Side-chain variants of a minibinder against YceB

The site on YceB, an uncharacterized Escherichia coli lipoprotein, poses a problem of fitting greasy surfaces together. Its aliphatic and aromatic side chains are spread over loops, strands and a helix, mixed with polar groups that are costly to bury without a partner.

Target sequence: CNQLTQYTITEQEINQSLAKHNNFSKDIGLPGVADAHIVLTNLTSQIGREEPNKVTLTGDANLDMNSLFGSQKATMKLKLKALPVFDKEKGAIFLKEMEVVDATVQPEKMQTVMQTLLPYLNQALRNYFNQQPAYVLREDGSQGEAMAKKLAKGIEVKPGEIVIPFTD

Starting minibinder: SRAAVRALARRLRLFRRLALRFARRGEGNEDNVDDVLDIAEFIFSSGTEGFSPEDRRRARERFRRYAREIRRYVPINAAYRRAHRGRPPPD

Computed backbone of the complex, before any changes:
Amino acid sequence: CNQLTQYTITEQEINQSLAKHNNFSKDIGLPGVADAHIVLTNLTSQIGREEPNKVTLTGDANLDMNSLFGSQKATMKLKLKALPVFDKEKGAIFLKEMEVVDATVQPEKMQTVMQTLLPYLNQALRNYFNQQPAYVLREDGSQGEAMAKKLAKGIEVKPGEIVIPFTD
Amino acid sequence: SRAAVRALARRLRLFRRLALRFARRGEGNEDNVDDVLDIAEFIFSSGTEGFSPEDRRRARERFRRYAREIRRYVPINAAYRRAHRGRPPPD
């Protein structure tokens, strides 16, 4: 009975998936003139620990900026919040409605100029996480995915885990 | 030094020319040109720290004038290319 009632994914499993599959990358500007390359590193989630039903993520947006006048690097340490959603057809958890809720820029001298980038980065991160799953159910001869597609009744967020119940 | 002032002025003229050319040809990501120009202005200004106050002011004014020109034309050229199957606008 218990083995047929739910599927549980731990915070550690989500974090391992985020670390393994993160390939967020963005280029802006005019190559050879003035451009920036942005990557996301050190991505870590906390599930249901700050708010019920929400996932909090932290990470670094690392910028490598180049121009005819020189080069500069900067980092935005980001705190994000999102709503986890289970997609039955894909057998996957997506982090929807991603929103940057805090950002700290280093070096400090770059803070004012980098704050103008933040709305763009927020939209880019939202688009990325809307299209890339945070976790895909492990397929074991397709039974795990098939069970979730047939039996999932929603998604529940508990401290440190996500539960996909198969019963009401 | 005057040599450093002249060298930076030459780079600024090159910057303007290439930015407008790349925008005309569609070879850049133009969605965030304002953000890139703000970053470029910061890097440019850092290169003027050894200048006299008057030279810094003139350099900054010239950068801003060229940046305004680029801000005007880059999105206009992008919109033209979108409407004309990628063809650059006439000169």

All structures and binding outcomes here are computed, not measured. In the starting model, binder helix 1 lies against target Leu30, Val33, Leu68 and Phe69, while helix 2 reaches from target Tyr120 to Lys109. Each mutant is built on and compared with the baseline, the best design so far, and its substitutions are dropped unless it becomes the new baseline.

The first mutant carries Asp38Met, Phe42Tyr and Ile43Tyr. Predicted verdict: an equivalent binder. On helix 2, Met38 rests on target Thr116 and Leu117, Tyr42 trades target Lys109 for Val113, and Tyr43 hydrogen-bonds to the backbone of target Met65 and Gln72. Binder Asp35 loses target Leu117, which may offset these gains.

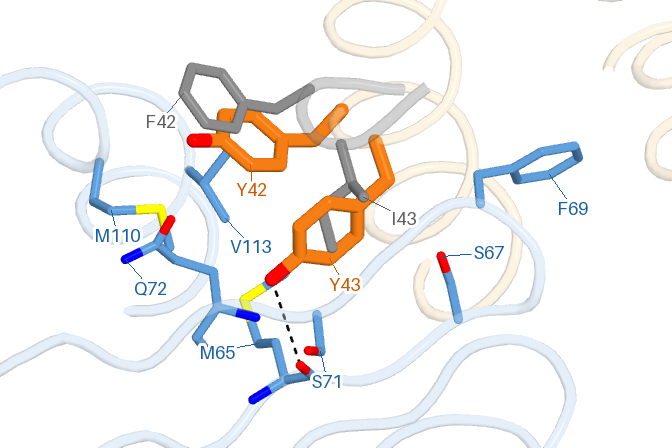
Ile43Tyr and Phe42Tyr (old side chains gray, new orange) with target Met65, Gln72 and Met110 (blue). Here and below, any dashes link polar atoms that lie close in one sampled model; some don't hold up in repeat predictions, and the text doesn't count them.

When Leu8Val, Phe15Met and Val36Leu enter the baseline, predicted binding is greatly weakened. On helix 1, position 8 still only grazes target Phe69, and Met15 loses the ring's contact with target Leu68. On helix 2, Leu36 exchanges target Ala34 for Leu30. Either of the last two could spoil the fit.

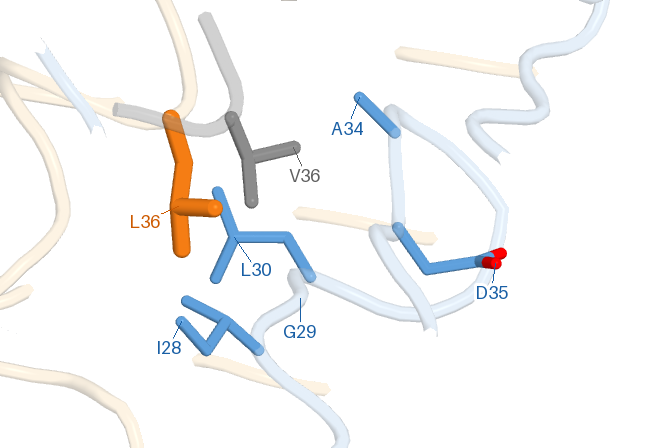
Val36Leu with target Ile28, Leu30 and Ala34.

With Phe22Gly, Phe44Ile and Glu49Ala installed, the modelled binder is probably inferior. Gly22 removes the helix 1 ring that covers target Leu30 and Pro31, a plausible cost. Ile44 on helix 2 keeps target Phe69, and binder loop position 49 has no lasting contact either way.

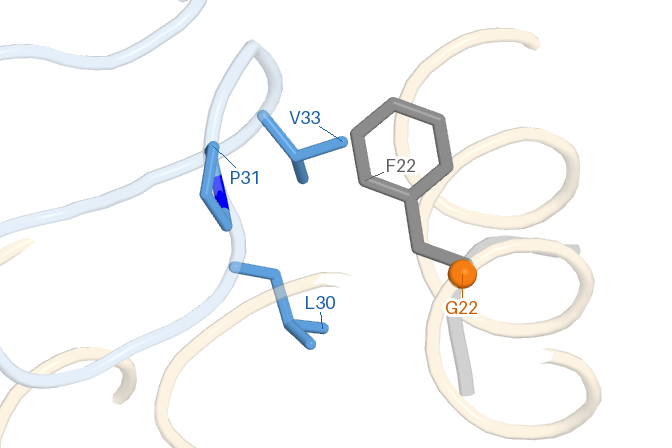
Phe22Gly with target Leu30, Pro31 and Val33.

Consider Gly28Leu with Phe44Ile. Predicted affinity is about that of the baseline. Leu28 firms up a binder loop's faint contact with target Leu30, and Ile44 stays on target Phe69. The binder also shifts, parting its Phe42 from target Met110, so gains and losses may cancel.

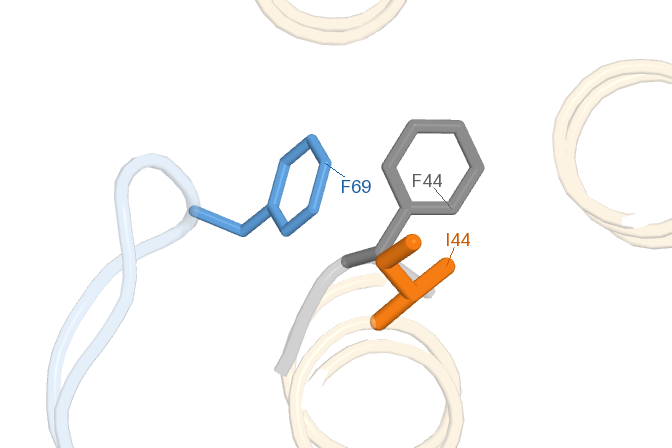
Phe44Ile with target Phe69.

Here Phe15Met, Glu27Leu and Phe44Met are examined, and computed binding is diminished. Leu27, in a binder loop, only brushes target Leu30 and Pro31, while Met44 retains target Phe69. Met15 again gives up target Leu68, suggesting that a broad ring spans this patch better than a flexible chain.

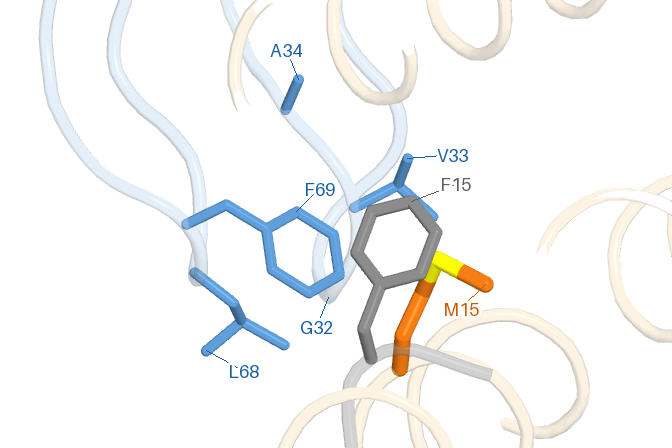
Phe15Met with target Val33, Leu68 and Phe69.

The combination of Asp34Glu, Asp38Ala and Ser46Glu helps predicted binding. Along helix 2, Glu34 comes just within reach of target Thr116, and Ala38 settles against that threonine, which the aspartate only skims. Glu46 forms a salt bridge with target Lys109, where serine has no steady partner. Both charge pairing and removing a carboxylate from a partly nonpolar surface could contribute. This mutant becomes the baseline.

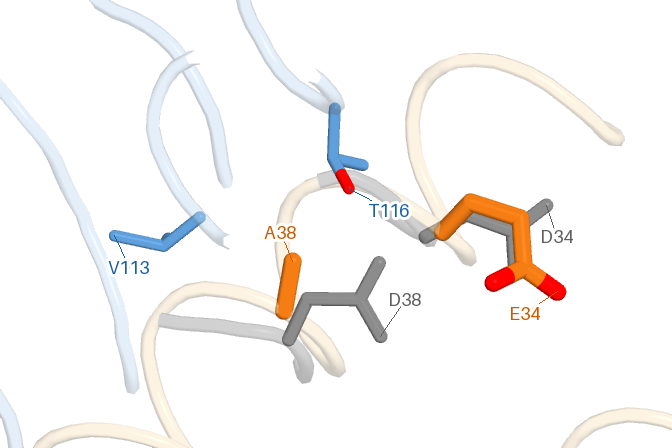
Asp38Ala and Asp34Glu with target Val113 and Thr116.

The next mutant carries Phe22Gly, Ile43Ala and Phe44Ile. Predicted verdict: a comparable binder. Gly22 nearly releases target Leu30. Ala43 sheds target Met65, Asn66, Gly70 and Gln72 but, like Ile44, keeps target Phe69. A new hydrogen bond from binder Asn32 to the backbone of target Gly29 may compensate.

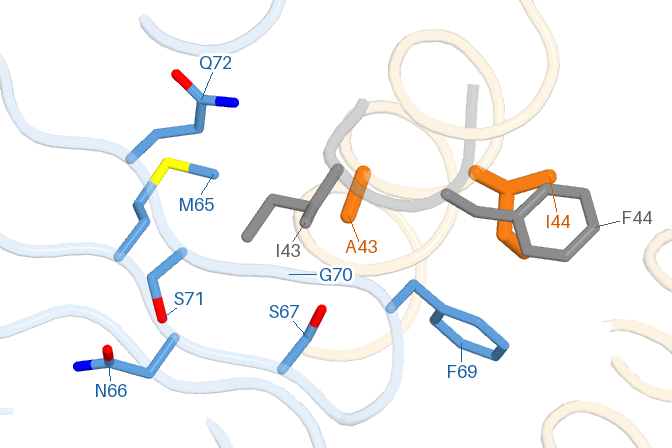
Ile43Ala and Phe44Ile with target Met65, Phe69 and Gln72.

When Phe44Ile and Asp91Asn are introduced, modelled binding is weakened. Binder position 44 still meets target Phe69, and the binder's terminal residue 91 has no stable contact in either form. Binder Phe63 leaves target Phe69, but that also happens in neutral mutants, so the contacts do not explain the decline.

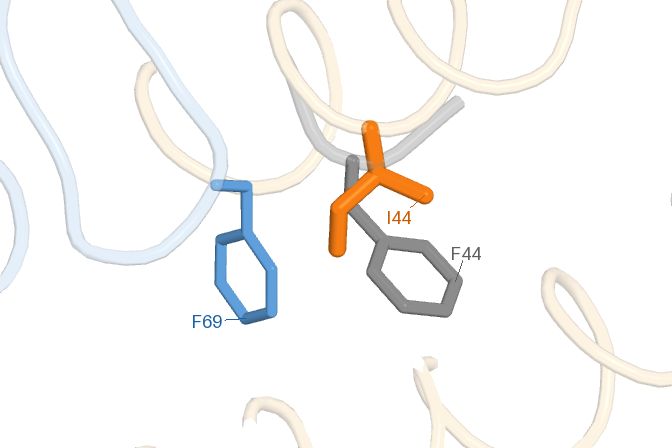
Phe44Ile beside target Phe69.

With Leu12Gln, Phe44Ile and Ala67Lys installed, the binder is expected to be inferior. Binder positions 12 and 44 remain on target Phe69, and position 67 on helix 3 stays off the interface. A polar amide on helix 1 may suit the target's ring poorly, though Phe44Ile could also be responsible.

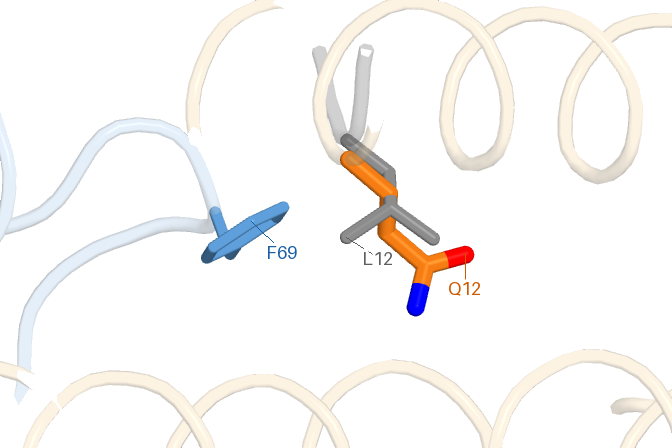
Leu12Gln with target Phe69.

Consider Phe22Trp with Ala40Met. Predicted affinity falls far below the baseline. Trp22 keeps target Leu30, while Met40 on helix 2 adds target Ala34 to the alanine's contact with Phe69. Binder Phe15 loses both target Leu68 and Phe69, suggesting that the added bulk displaces existing packing.

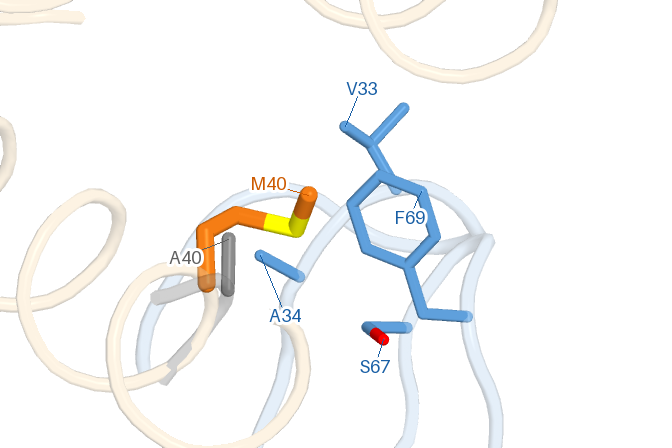
Ala40Met with target Val33, Ala34 and Phe69.

Here Asp35Leu, Ile43Asp and Phe44Thr are examined, and computed binding is essentially unaffected. On helix 2, Leu35 keeps target Ile28 and Leu117 and adds Tyr120. Asp43 trades some packing for hydrogen bonds to target Ser67 and Gln72, and Thr44 largely withdraws from target Phe69. These exchanges may balance.

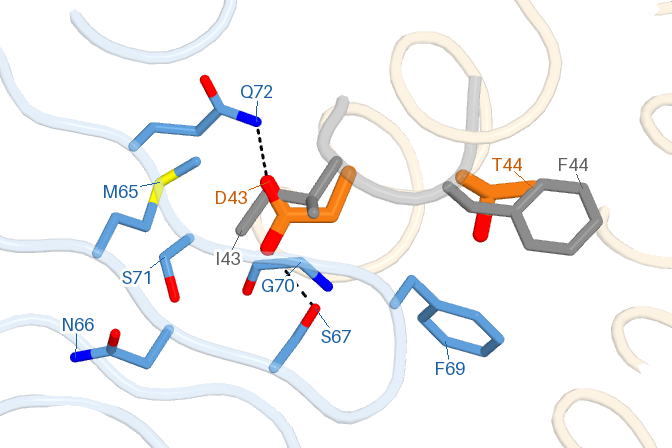
Ile43Asp and Phe44Thr with target Ser67, Phe69 and Gln72.

The Ile43Ala and Gly47Ala pair helps predicted binding. Ala43 keeps only target Phe69 from the isoleucine's wider footprint, and Ala47 makes a new, glancing contact with that ring. The contacts hardly explain the gain, but alanine favors helices more than either original residue and may steady helix 2. Both substitutions join the baseline.

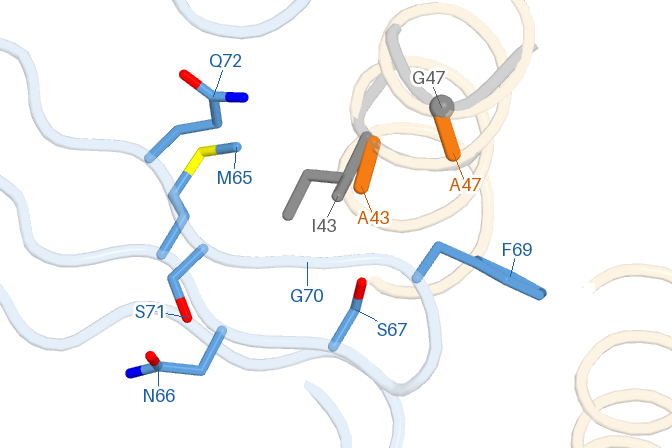
Ile43Ala and Gly47Ala with target Met65, Phe69 and Gln72.

The next mutant carries Asp31Arg, Ile39Asn and Glu46Gln. Predicted verdict: an impaired binder. On helix 2, Arg31 swaps hydrogen bonding with target Tyr120 for the backbone of Thr116. Asn39 bonds to the backbone of target Asp35 and Asn66 but loses Leu117, and Gln46 forfeits the salt bridge to target Lys109. The new hydrogen bonds apparently fail to repay the lost packing and charge pairing.

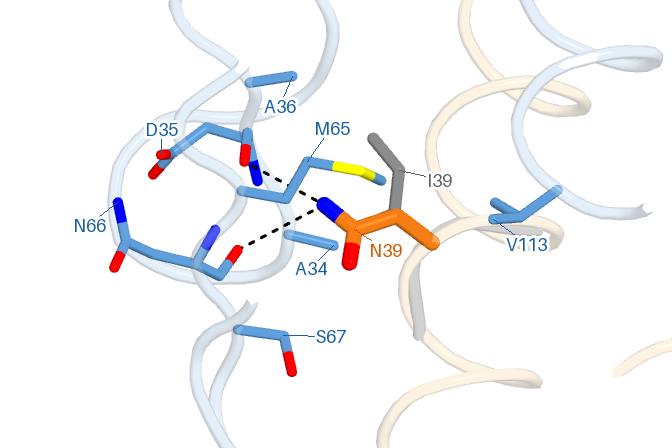
Ile39Asn with target Ala34, Asp35, Met65 and Asn66.

When Arg11Val, Val36Leu and Phe44Val enter the baseline, modelled binding is weakened. Val11 on helix 1 adds target Leu68 and, like Val44, retains target Phe69. Leu36 moves from target Gly29 to Ala34, while binder Ile39 loses target Leu117 and binder Ala40 loses target Phe69. Leucine may be too large here, although it is never tested alone.

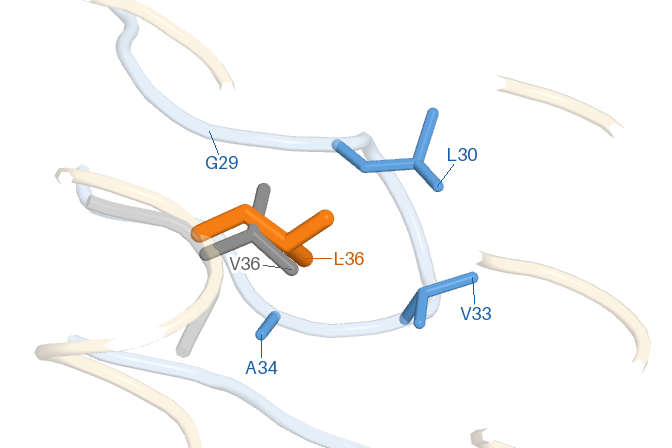
Val36Leu with target Gly29, Leu30 and Ala34.

With Leu8Met, Asp35Val and Phe44Thr installed, the binder is predicted to be slightly superior. Met8 keeps target Phe69, while Thr44 retreats to its fringe. Val35 meets the same target Ile28, Leu117 and Tyr120 as the aspartate, so any benefit there may come from not burying a charge. All three substitutions pass into the baseline.

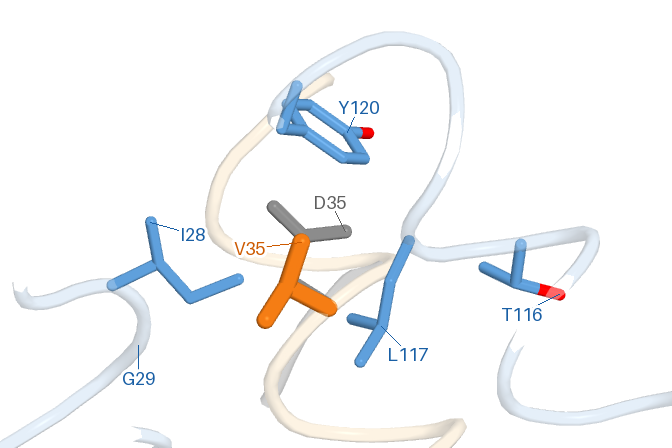
Asp35Val with target Ile28, Leu117 and Tyr120.

Consider Phe22Gly with Asp31Gly. Expected affinity is neither clearly raised nor lowered. Gly22 gives up most contact with target Leu30. Gly31 stops packing against target Tyr120 but keeps its backbone hydrogen bond to it, which needs no side chain. Binder Glu27 moves onto target Leu30, perhaps compensating.

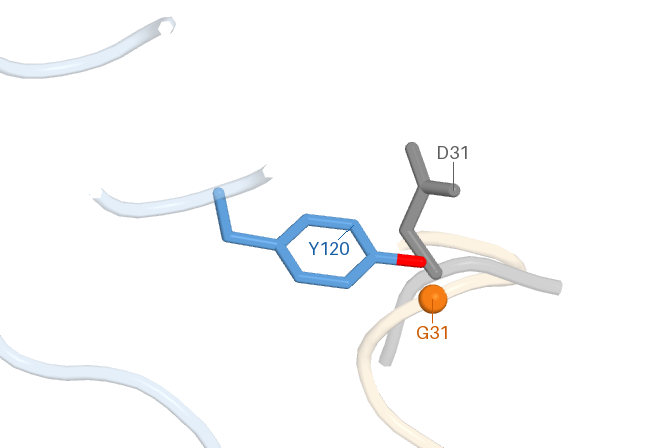
Asp31Gly with target Tyr120.

Here Leu12Trp, Glu30Tyr and Ala38Tyr are examined, and computed binding is diminished. Trp12 stays on target Phe69, Tyr30 on helix 2 loses a faint contact with target Tyr120, and Tyr38 reaches target Val113 as well as Thr116. Binder Phe42 and Glu46 no longer pack against target Lys109, and binder Asp31 loses its backbone hydrogen bond. The larger rings may unseat helix 2.

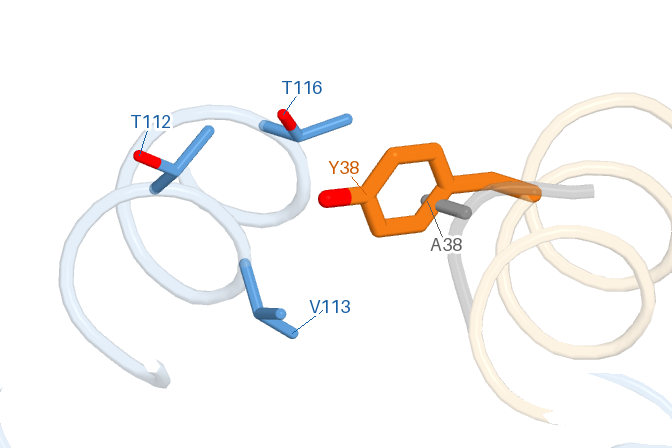
Ala38Tyr with target Thr112, Val113 and Thr116.

The best design overall carries Leu8Met, Asp34Glu, Asp35Val, Asp38Ala, Ile43Ala, Phe44Thr, Ser46Glu and Gly47Ala. It is predicted to bind far better than the start, with a confidently modelled interface.

Final sequence: SRAAVRAMARRLRLFRRLALRFARRGEGNEDNVEVVLAIAEFATSEATEGFSPEDRRRARERFRRYAREIRRYVPINAAYRRAHRGRPPPD

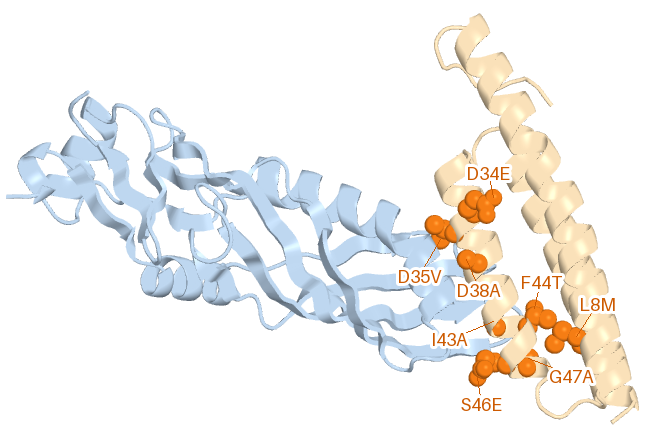
The final complex, with the target pale blue, the binder pale orange and side chains that differ from the start as orange spheres.

The predictions favor a closely fitted nonpolar face, though grouped substitutions make each preference an inference. Binder Met8, Arg11, Leu12, Phe15, Ala40 and Ala43 surround target Phe69, with the aromatic ring at 15 also spanning target Val33 and Leu68. On binder helix 2, the models favor valine at 35 and 36, isoleucine at 39, and alanine at 38, 43 and 47. Binder Phe42 covers target Met110 and Val113, and an acid at binder position 46 pairs with target Lys109. The binder's rings at 22 and 44 appear dispensable in some combinations.

The predictions disfavor mutants with methionine at binder position 15, polar residues at 12 or 39, no charge at 46, or added bulk such as Leu36, Tyr38 and Met40, whose new contacts come with losses elsewhere.